Reading a nanobody interface on FlgN

The surface this nanobody covers is a mostly helical face of the flagellar biosynthesis protein FlgN from Alteromonadaceae, where hydrophobic patches lie among charged and polar side chains. Every structure and binding outcome here is computed, and none has been checked by experiment.

Target sequence: MSELIKAIKIQFDHLENLIQALDAELHLISTRDAEALINLLKNKEELLTNIQQQDDAISQVFNATSEQERTSDEVTALFEQAKKLVSECEYRTKINQTAVEQGQLRLEHLRTLLLESRAKESMTYDKSGKARGGKSGRGISA

Starting nanobody: DVQLQESGGGLVQAGGSLRLSCAASGSLSEFIRTGWWRQAPGKEREFVARIFLTDFIRLADSVKGRFTISIDSAENTLALQMNRLKPEDTAVYYCFATLYYAYWGQGTQVTVSS

This is the structural model for those sequences.
Amino acid sequence: MSELIKAIKIQFDHLENLIQALDAELHLISTRDAEALINLLKNKEELLTNIQQQDDAISQVFNATSEQERTSDEVTALFEQAKKLVSECEYRTKINQTAVEQGQLRLEHLRTLLLESRAKESMTYDKSGKARGGKSGRGISA
Amino acid sequence: DVQLQESGGGLVQAGGSLRLSCAASGSLSEFIRTGWWRQAPGKEREFVARIFLTDFIRLADSVKGRFTISIDSAENTLALQMNRLKPEDTAVYYCFATLYYAYWGQGTQVTVSS
Repeated sequence: MSELIKAIKIQFDHLENLIQALDAELHLISTRDAEALINLLKNKEELLTNIQQQDDAISQVFNATSEQERTSDEVTALFEQAKKLVSECEYRTKINQTAVEQGQLRLEHLRTLLLESRAKESMTYDKSGKARGGKSGRGISA
Repeated sequence: DVQLQESGGGLVQAGGSLRLSCAASGSLSEFIRTGWWRQAPGKEREFVARIFLTDFIRLADSVKGRFTISIDSAENTLALQMNRLKPEDTAVYYCFATLYYAYWGQGTQVTVSS
């Protein structure tokens, strides 16, 4: 197996791991598990560092490889697969960005409801399924 | 084969602004890195800014706070917003995109007069 093909396949493993991390990230954003999300983001940053380093390594091997091998059907197929994996990473990154933004909006809405509940001296059952307090604000705060 | 074409260069007074664009014949979302380098007369090519996987931006220290890099996915263009330009920013600016091999544009001249 040529050095170029070996180097590209290492990068495929990194990109596939990043896809898995991005899928896990979306789940953790959706369930609002902040501690697990922080730990995953550390792992994601390490993966991104590895991908950058491997891209540099592939570039060096590519520049030392004959033009015949660079343009071979095998290497061309690997480039097409790499384009797909990169696109999958970028797609998931945008989905996760949107999910974070929507989560922030829902958090702000919840904060507003809690402040209004204190002002009314009552607490209503929220969307999480918790029991309602049915009394006036004096019953809760007074 | 990917073709990159820069536009938006020109002559501007010090303190002014320019916005460079880079159009690509292929999808910019298929590249691990996209960005800008520049070359002043008689000098070697110098890094300016890049985006890694559409999310991770690095800027050269000499342009931090003045330059902003972005991708417009709908237009399939890479942009460099250059503010508070200085005469030392005078150079030919080159767009690049990399997936194991770097593709370069032809360059666009930016001239900043004092």

Residues are numbered sequentially along each chain, not by an antibody scheme. Each candidate makes its swaps in the current lead, the best design so far, and is compared with it.

1. Binder Phe56, in CDR2, rests against target Leu48. True or false: with p.Phe56Ile, the binder no longer binds as well as the starting design. Prediction: False; it binds better and becomes the current lead. Ile56 still meets Leu48, while the backbone of binder Tyr100 loses a hydrogen bond to target Asp55. An aliphatic side chain may fit this spot more comfortably, but the contacts do not explain the gain.

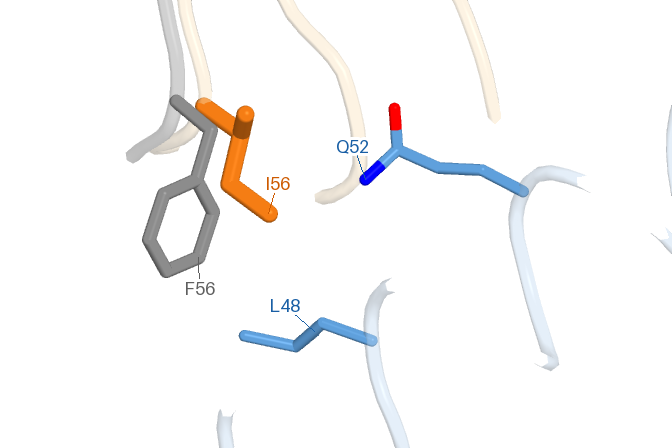
The p.Phe56Ile swap beside target Leu48 and Gln52, with the old side chain gray, the new one orange and target residues blue. Each close-up shows one of several predicted models, with close polar atoms joined by dashes; the text follows the consensus of the predictions, so the two can differ.

2. Binder Leu99, in CDR3, lies against target Phe79, Ala82 and Lys83. Does p.Leu99Ile do anything to binding? Prediction: Yes, it weakens it, and Leu99 stays. The binder shifts, and Ile99 reaches Ala82 and Lys83 but not Phe79. Isoleucine branches closer to the backbone, which probably suits this patch less well.

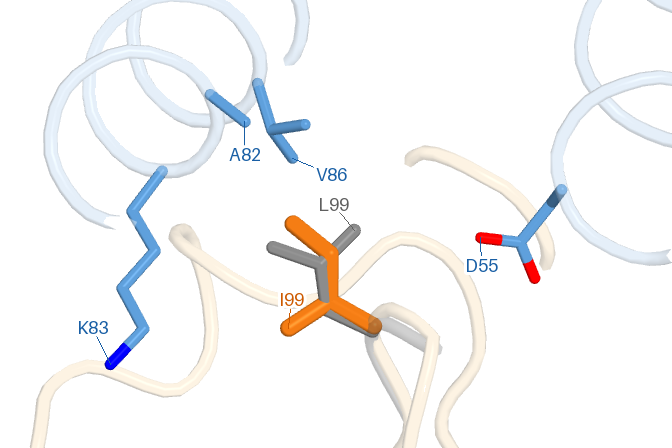
The p.Leu99Ile swap near target Ala82 and Lys83, with the old binder laid onto the new pose.

3. Binder Ser29, in CDR1, grazes target Val86, Ser87 and Glu90, while binder Asp55, in CDR2, contacts target Thr93 and hydrogen-bonds to Gln97. Is binding worse or better with p.Ser29Glu/p.Asp55Leu? Prediction: Far worse, so both swaps are dropped. No reliable binding arrangement emerges. Glu29 could repel Glu90, and leucine cannot make the side-chain hydrogen bond, but their effects cannot be separated.

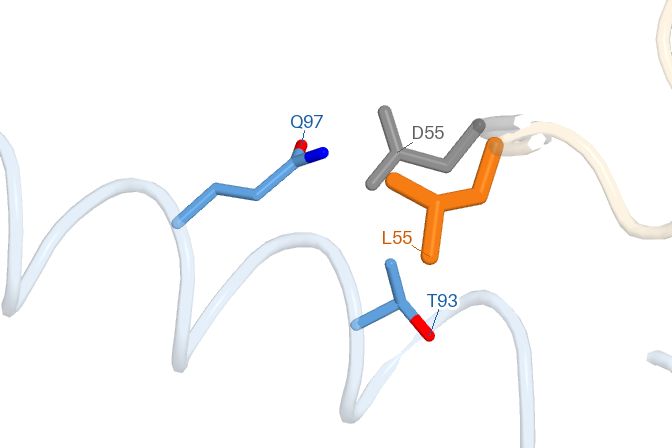
The p.Asp55Leu swap near target Thr93 and Gln97, laid onto the earlier pose.

4. In CDR1, binder Glu30 leans on target Lys83, and binder Phe31 brushes target Val86 and Glu90. What is the net effect of p.Glu30Tyr/p.Phe31Arg? Prediction: A large loss in binding, leaving the lead unchanged. The binder cannot be placed with confidence. Removing an acid and adding a base near Lys83 may be unfavorable, though either swap could be responsible.

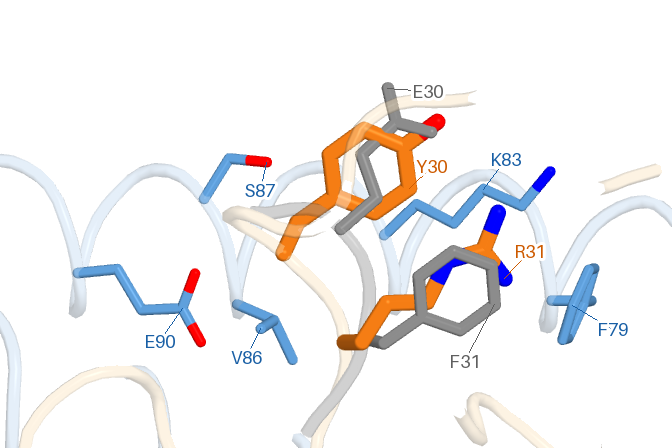
The p.Glu30Tyr/p.Phe31Arg swaps near target Lys83, Val86 and Glu90, laid onto the earlier pose.

5. Does p.Glu30Lys, changing only the binder residue that lies against target Lys83, damage the interface? Prediction: Yes, binding likely suffers badly, and Glu30 stays. The model finds no dependable pose. Charge reversal puts one lysine beside another, so repulsion is a plausible cause.

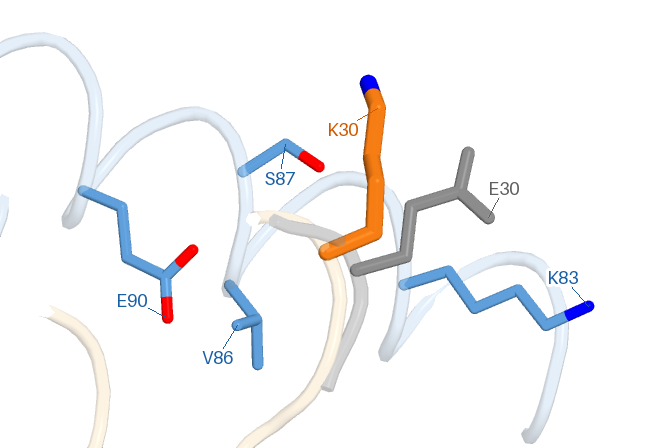
The p.Glu30Lys swap near target Lys83, laid onto the earlier pose.

6. Binder Phe52, in CDR2, sits against target Ile51 and Gln52. True or false: with p.Phe52Gln, the binder no longer binds as well as the current lead. Prediction: True, it binds far less well, and the swap is discarded. Its placement becomes uncertain. A polar amide is probably a poor cover for the hydrophobic surface around Ile51.

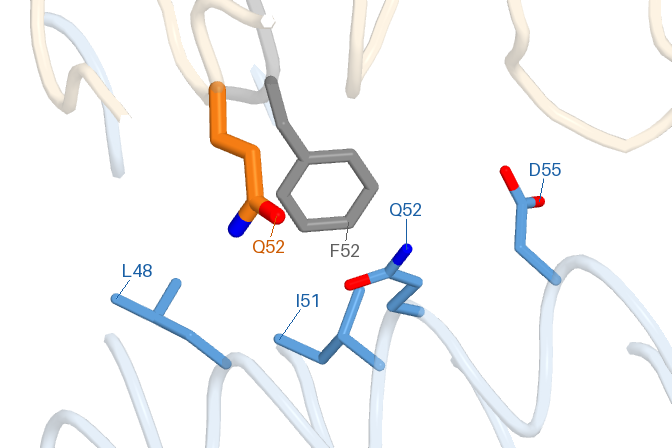
The p.Phe52Gln swap beside target Leu48, Ile51 and Gln52.

7. Binder Arg33, in CDR1, forms salt bridges with target Asp55 and Asp56. Does p.Arg33His affect binding at all? Prediction: Yes, it weakens it greatly, so Arg33 remains. No convincing complex forms in the model. Histidine is shorter and mostly uncharged at neutral pH, so it probably cannot serve the two acids.

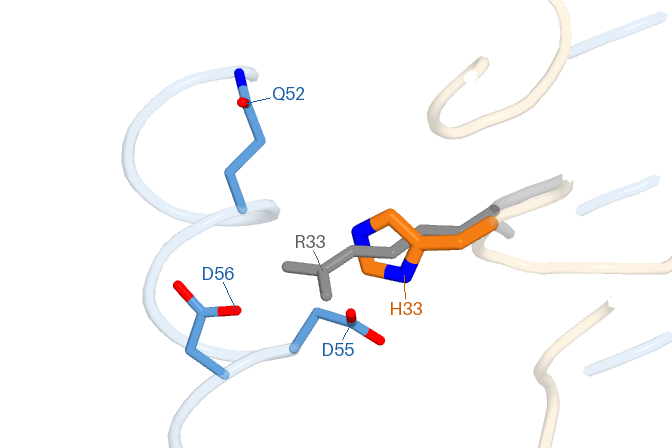
The p.Arg33His swap near target Asp55 and Asp56, laid onto the earlier pose.

8. In CDR3, binder Leu99 touches target Phe79, Ala82 and Lys83, and binder Tyr100 touches target Ile8, Ile58, Phe79 and Ala82. Is binding worse or better with p.Leu99Arg/p.Tyr100Trp? Prediction: Worse, and neither swap is kept. In a shifted pose, Trp100 retains the tyrosine's partners and adds backbone hydrogen bonds to target Asp55 and Ser59, while binder Arg33 picks up target Gln52. Arg99 loses Ala82 and brings positive charge close to Lys83. That repulsion or the larger ring may outweigh the new bonds.

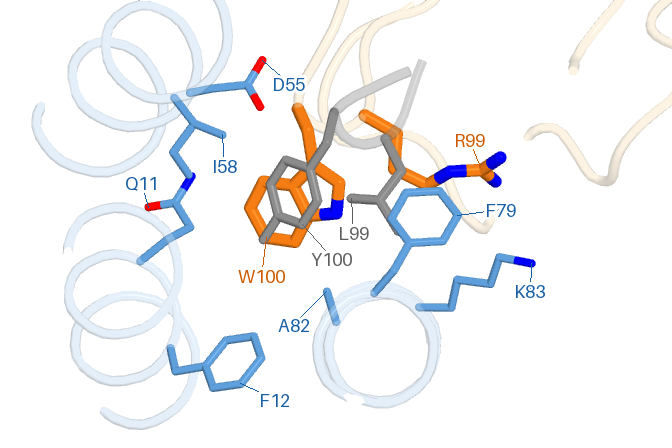
The p.Leu99Arg/p.Tyr100Trp swaps among target Asp55, Ile58, Phe79, Ala82 and Lys83.

9. Binder Thr54, in CDR2, meets target Glu90, and binder Tyr103, in CDR3, only skims target Phe79. What is the net effect of p.Thr54Lys/p.Tyr103Trp? Prediction: A net loss in binding, so the lead stands. Lys54 forms a salt bridge with Glu90, and Trp103 makes no lasting contact. The binder moves, gaining contacts that include a salt bridge from its Glu30 to target Lys83, but its Ile32 leaves target Asp55 and its Leu99 leaves target Ala82. Exposed salt bridges may not repay the lost packing; neither swap is tested alone.

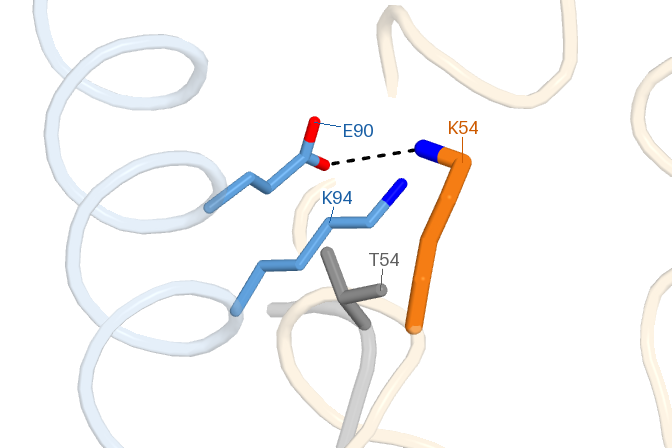
The p.Thr54Lys swap beside target Glu90 and Lys94.

10. Binder Tyr100 spreads its ring across target Ile8, Ile58, Phe79 and Ala82. Does p.Tyr100Gly damage the interface? Prediction: No, it likely benefits binding, and this becomes the current lead. The ring's contacts vanish, but the Gly100 backbone hydrogen-bonds to target Asp55 and to the backbone of target Ser59. As the pose adjusts, binder Thr98 also bonds to Asp55, binder Ile32 reaches target Ile51, and binder Tyr101 reaches Phe79. Trp100 made the same backbone bonds, so the benefit may come from glycine letting neighboring residues settle in.

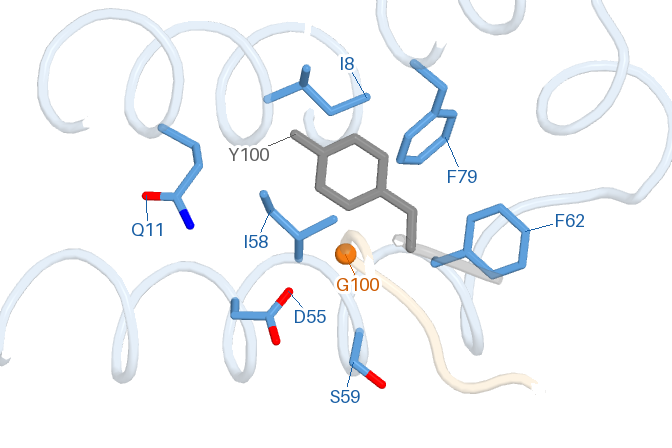
The p.Tyr100Gly swap among target Ile8, Asp55, Ile58, Ser59 and Phe79.

11. Binder Arg33 now lies along target Asp55 while forming salt bridges to it and Asp56. True or false: with p.Arg33Leu, the binder no longer binds as well as the current lead. Prediction: True, it binds far less well, and Arg33 is retained. The binder shifts, both bridges disappear, and Leu33 makes only glancing contact with target Gln52. Together with the histidine result, this suggests the site needs a long, positive side chain.

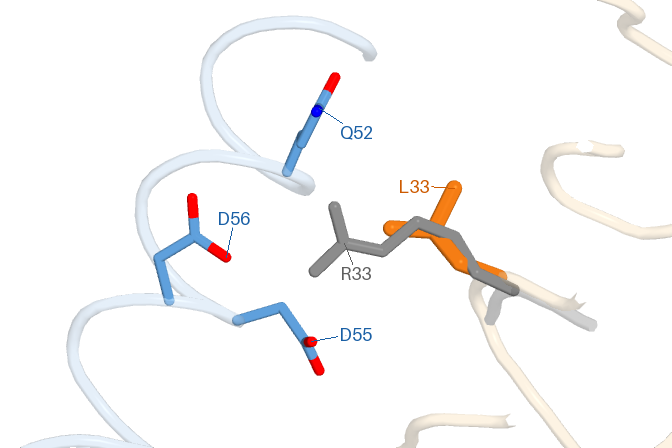
The p.Arg33Leu swap near target Gln52, Asp55 and Asp56.

12. Binder Glu30 still rests on target Lys83. Does p.Glu30Leu do anything to binding? Prediction: Yes, it weakens it, and the swap is set aside. Leu30 keeps the contact in an altered pose, so touching Lys83 appears insufficient. A neutral residue costs less here than lysine does in the earlier lead, consistent with a preference for negative charge.

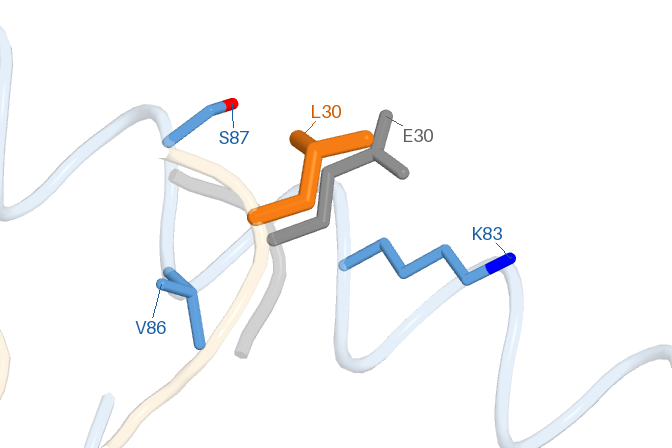
The p.Glu30Leu swap beside target Lys83, Val86 and Ser87.

13. Binder Ile32, in CDR1, contacts target Ile51, Asp55 and Val86, while binder Phe52 contacts target Leu48, Ile51 and Gln52. Is binding worse or better with p.Ile32Leu/p.Phe52Leu? Prediction: Better, and both swaps enter the current lead. Leu32 gives up Val86 and Leu52 gives up Ile51. With the binder repositioned, its Leu53 gains target Cys89 and its Leu99 loses target Phe79. Both sites stay hydrophobic and may fit better, but the contacts neither explain the gain nor credit one swap.

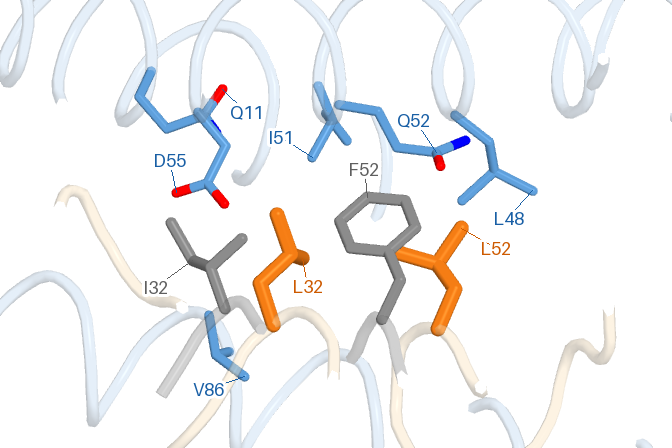
The p.Ile32Leu/p.Phe52Leu swaps among target Leu48, Ile51, Gln52, Asp55 and Val86.

14. Binder Tyr101, in CDR3, lies against target Phe62 and Phe79. What is the net effect of p.Tyr101Leu? Prediction: Essentially none, so the lead keeps Tyr101. The pose changes, and Leu101 touches Phe62 but not Phe79. Nonpolar contact seems sufficient here without an aromatic ring.

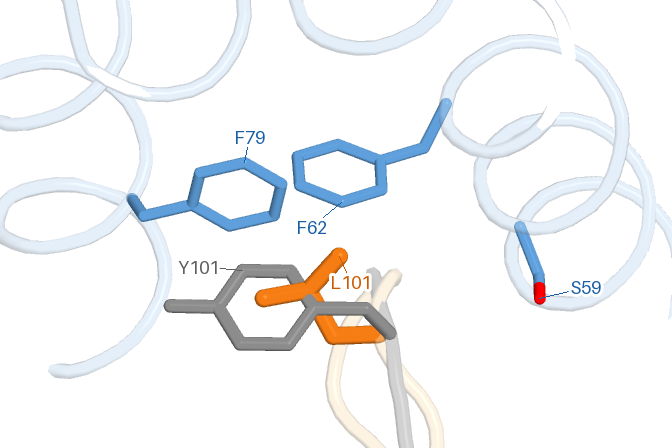
The p.Tyr101Leu swap beside target Phe62 and Phe79.

15. Binder Glu30 meets target Lys83, and binder Tyr101 meets target Phe62 and Phe79. Does p.Glu30Asp/p.Tyr101Pro damage the interface? Prediction: No, it likely benefits binding, and the pair is carried forward. Both new residues keep those partners. The binder shifts, its Leu99 regains Phe79, and its Gly100 loses the bond to target Ser59. Aspartate preserves the negative charge and proline may steady CDR3, although their contributions are not separated.

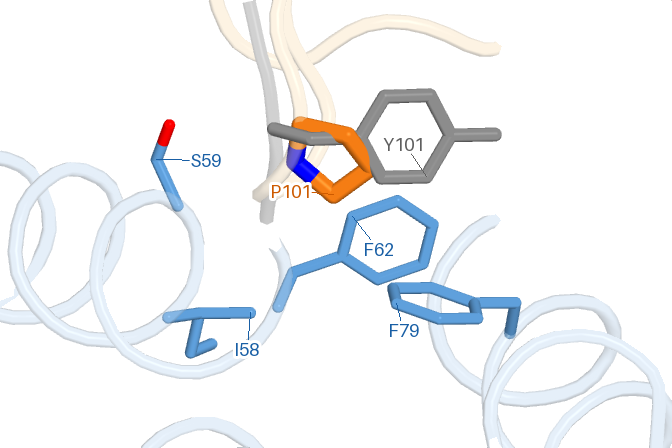
The p.Tyr101Pro swap near target Ser59, Phe62 and Phe79.

16. Binder Arg58, in CDR2, has only a faint contact with Gly139 in a target loop. True or false: with p.Arg58Lys, the binder no longer binds as well as the current lead. Prediction: False; it binds about as well, and the lead keeps Arg58. Lys58 has no persistent target partner, suggesting that this peripheral position contributes little.

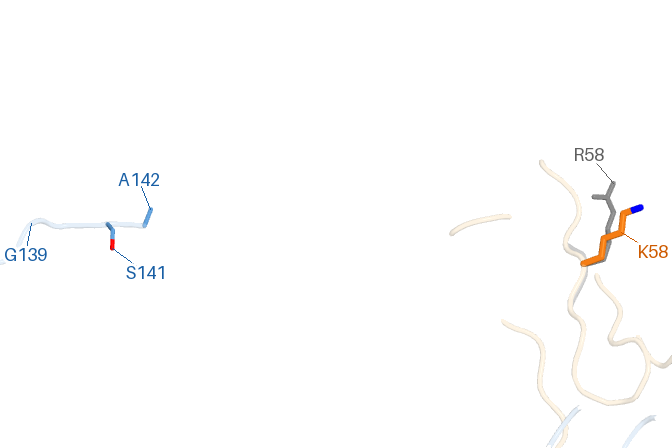
The p.Arg58Lys swap near target Gly139, Ser141 and Ala142.

The best design overall is candidate 15, carrying p.Glu30Asp/p.Ile32Leu/p.Phe52Leu/p.Phe56Ile/p.Tyr100Gly/p.Tyr101Pro. Its interface is modelled with confidence, and it is predicted to bind far better than the start.

Final nanobody: DVQLQESGGGLVQAGGSLRLSCAASGSLSDFLRTGWWRQAPGKEREFVARILLTDIIRLADSVKGRFTISIDSAENTLALQMNRLKPEDTAVYYCFATLGPAYWGQGTQVTVSS

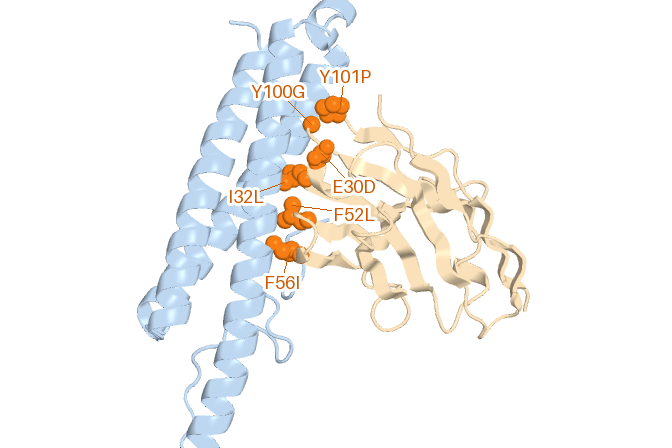
The whole final complex, with the target pale blue, the binder pale orange and side chains that differ from the start as orange spheres.

On this target, the predictions favor two charge matches: binder Arg33 against target Asp55 and Asp56, and an acid at binder position 30 beside target Lys83. Target Asp55 also takes hydrogen bonds from binder Thr98 and the Gly100 backbone. Binder Arg50 bonds to target Gln52, though that position is untested.

Around these, the predictions favor moderately sized nonpolar side chains. Binder Leu32, Leu52 and Ile56 cover the region of target Leu48 and Ile51, and binder Leu53 reaches target Cys89 and Glu90. In CDR3, Leu99 covers target Phe79, Ala82 and Lys83, glycine is preferred to tyrosine at 100, and Pro101 sits against target Phe62 and Phe79.

The predictions argue against replacing binder Arg33 with a shorter neutral residue, placing positive charge near target Lys83, putting a polar amide at binder position 52, or using isoleucine at 99. They also caution against assuming that a bigger side chain or an extra salt bridge makes a better interface.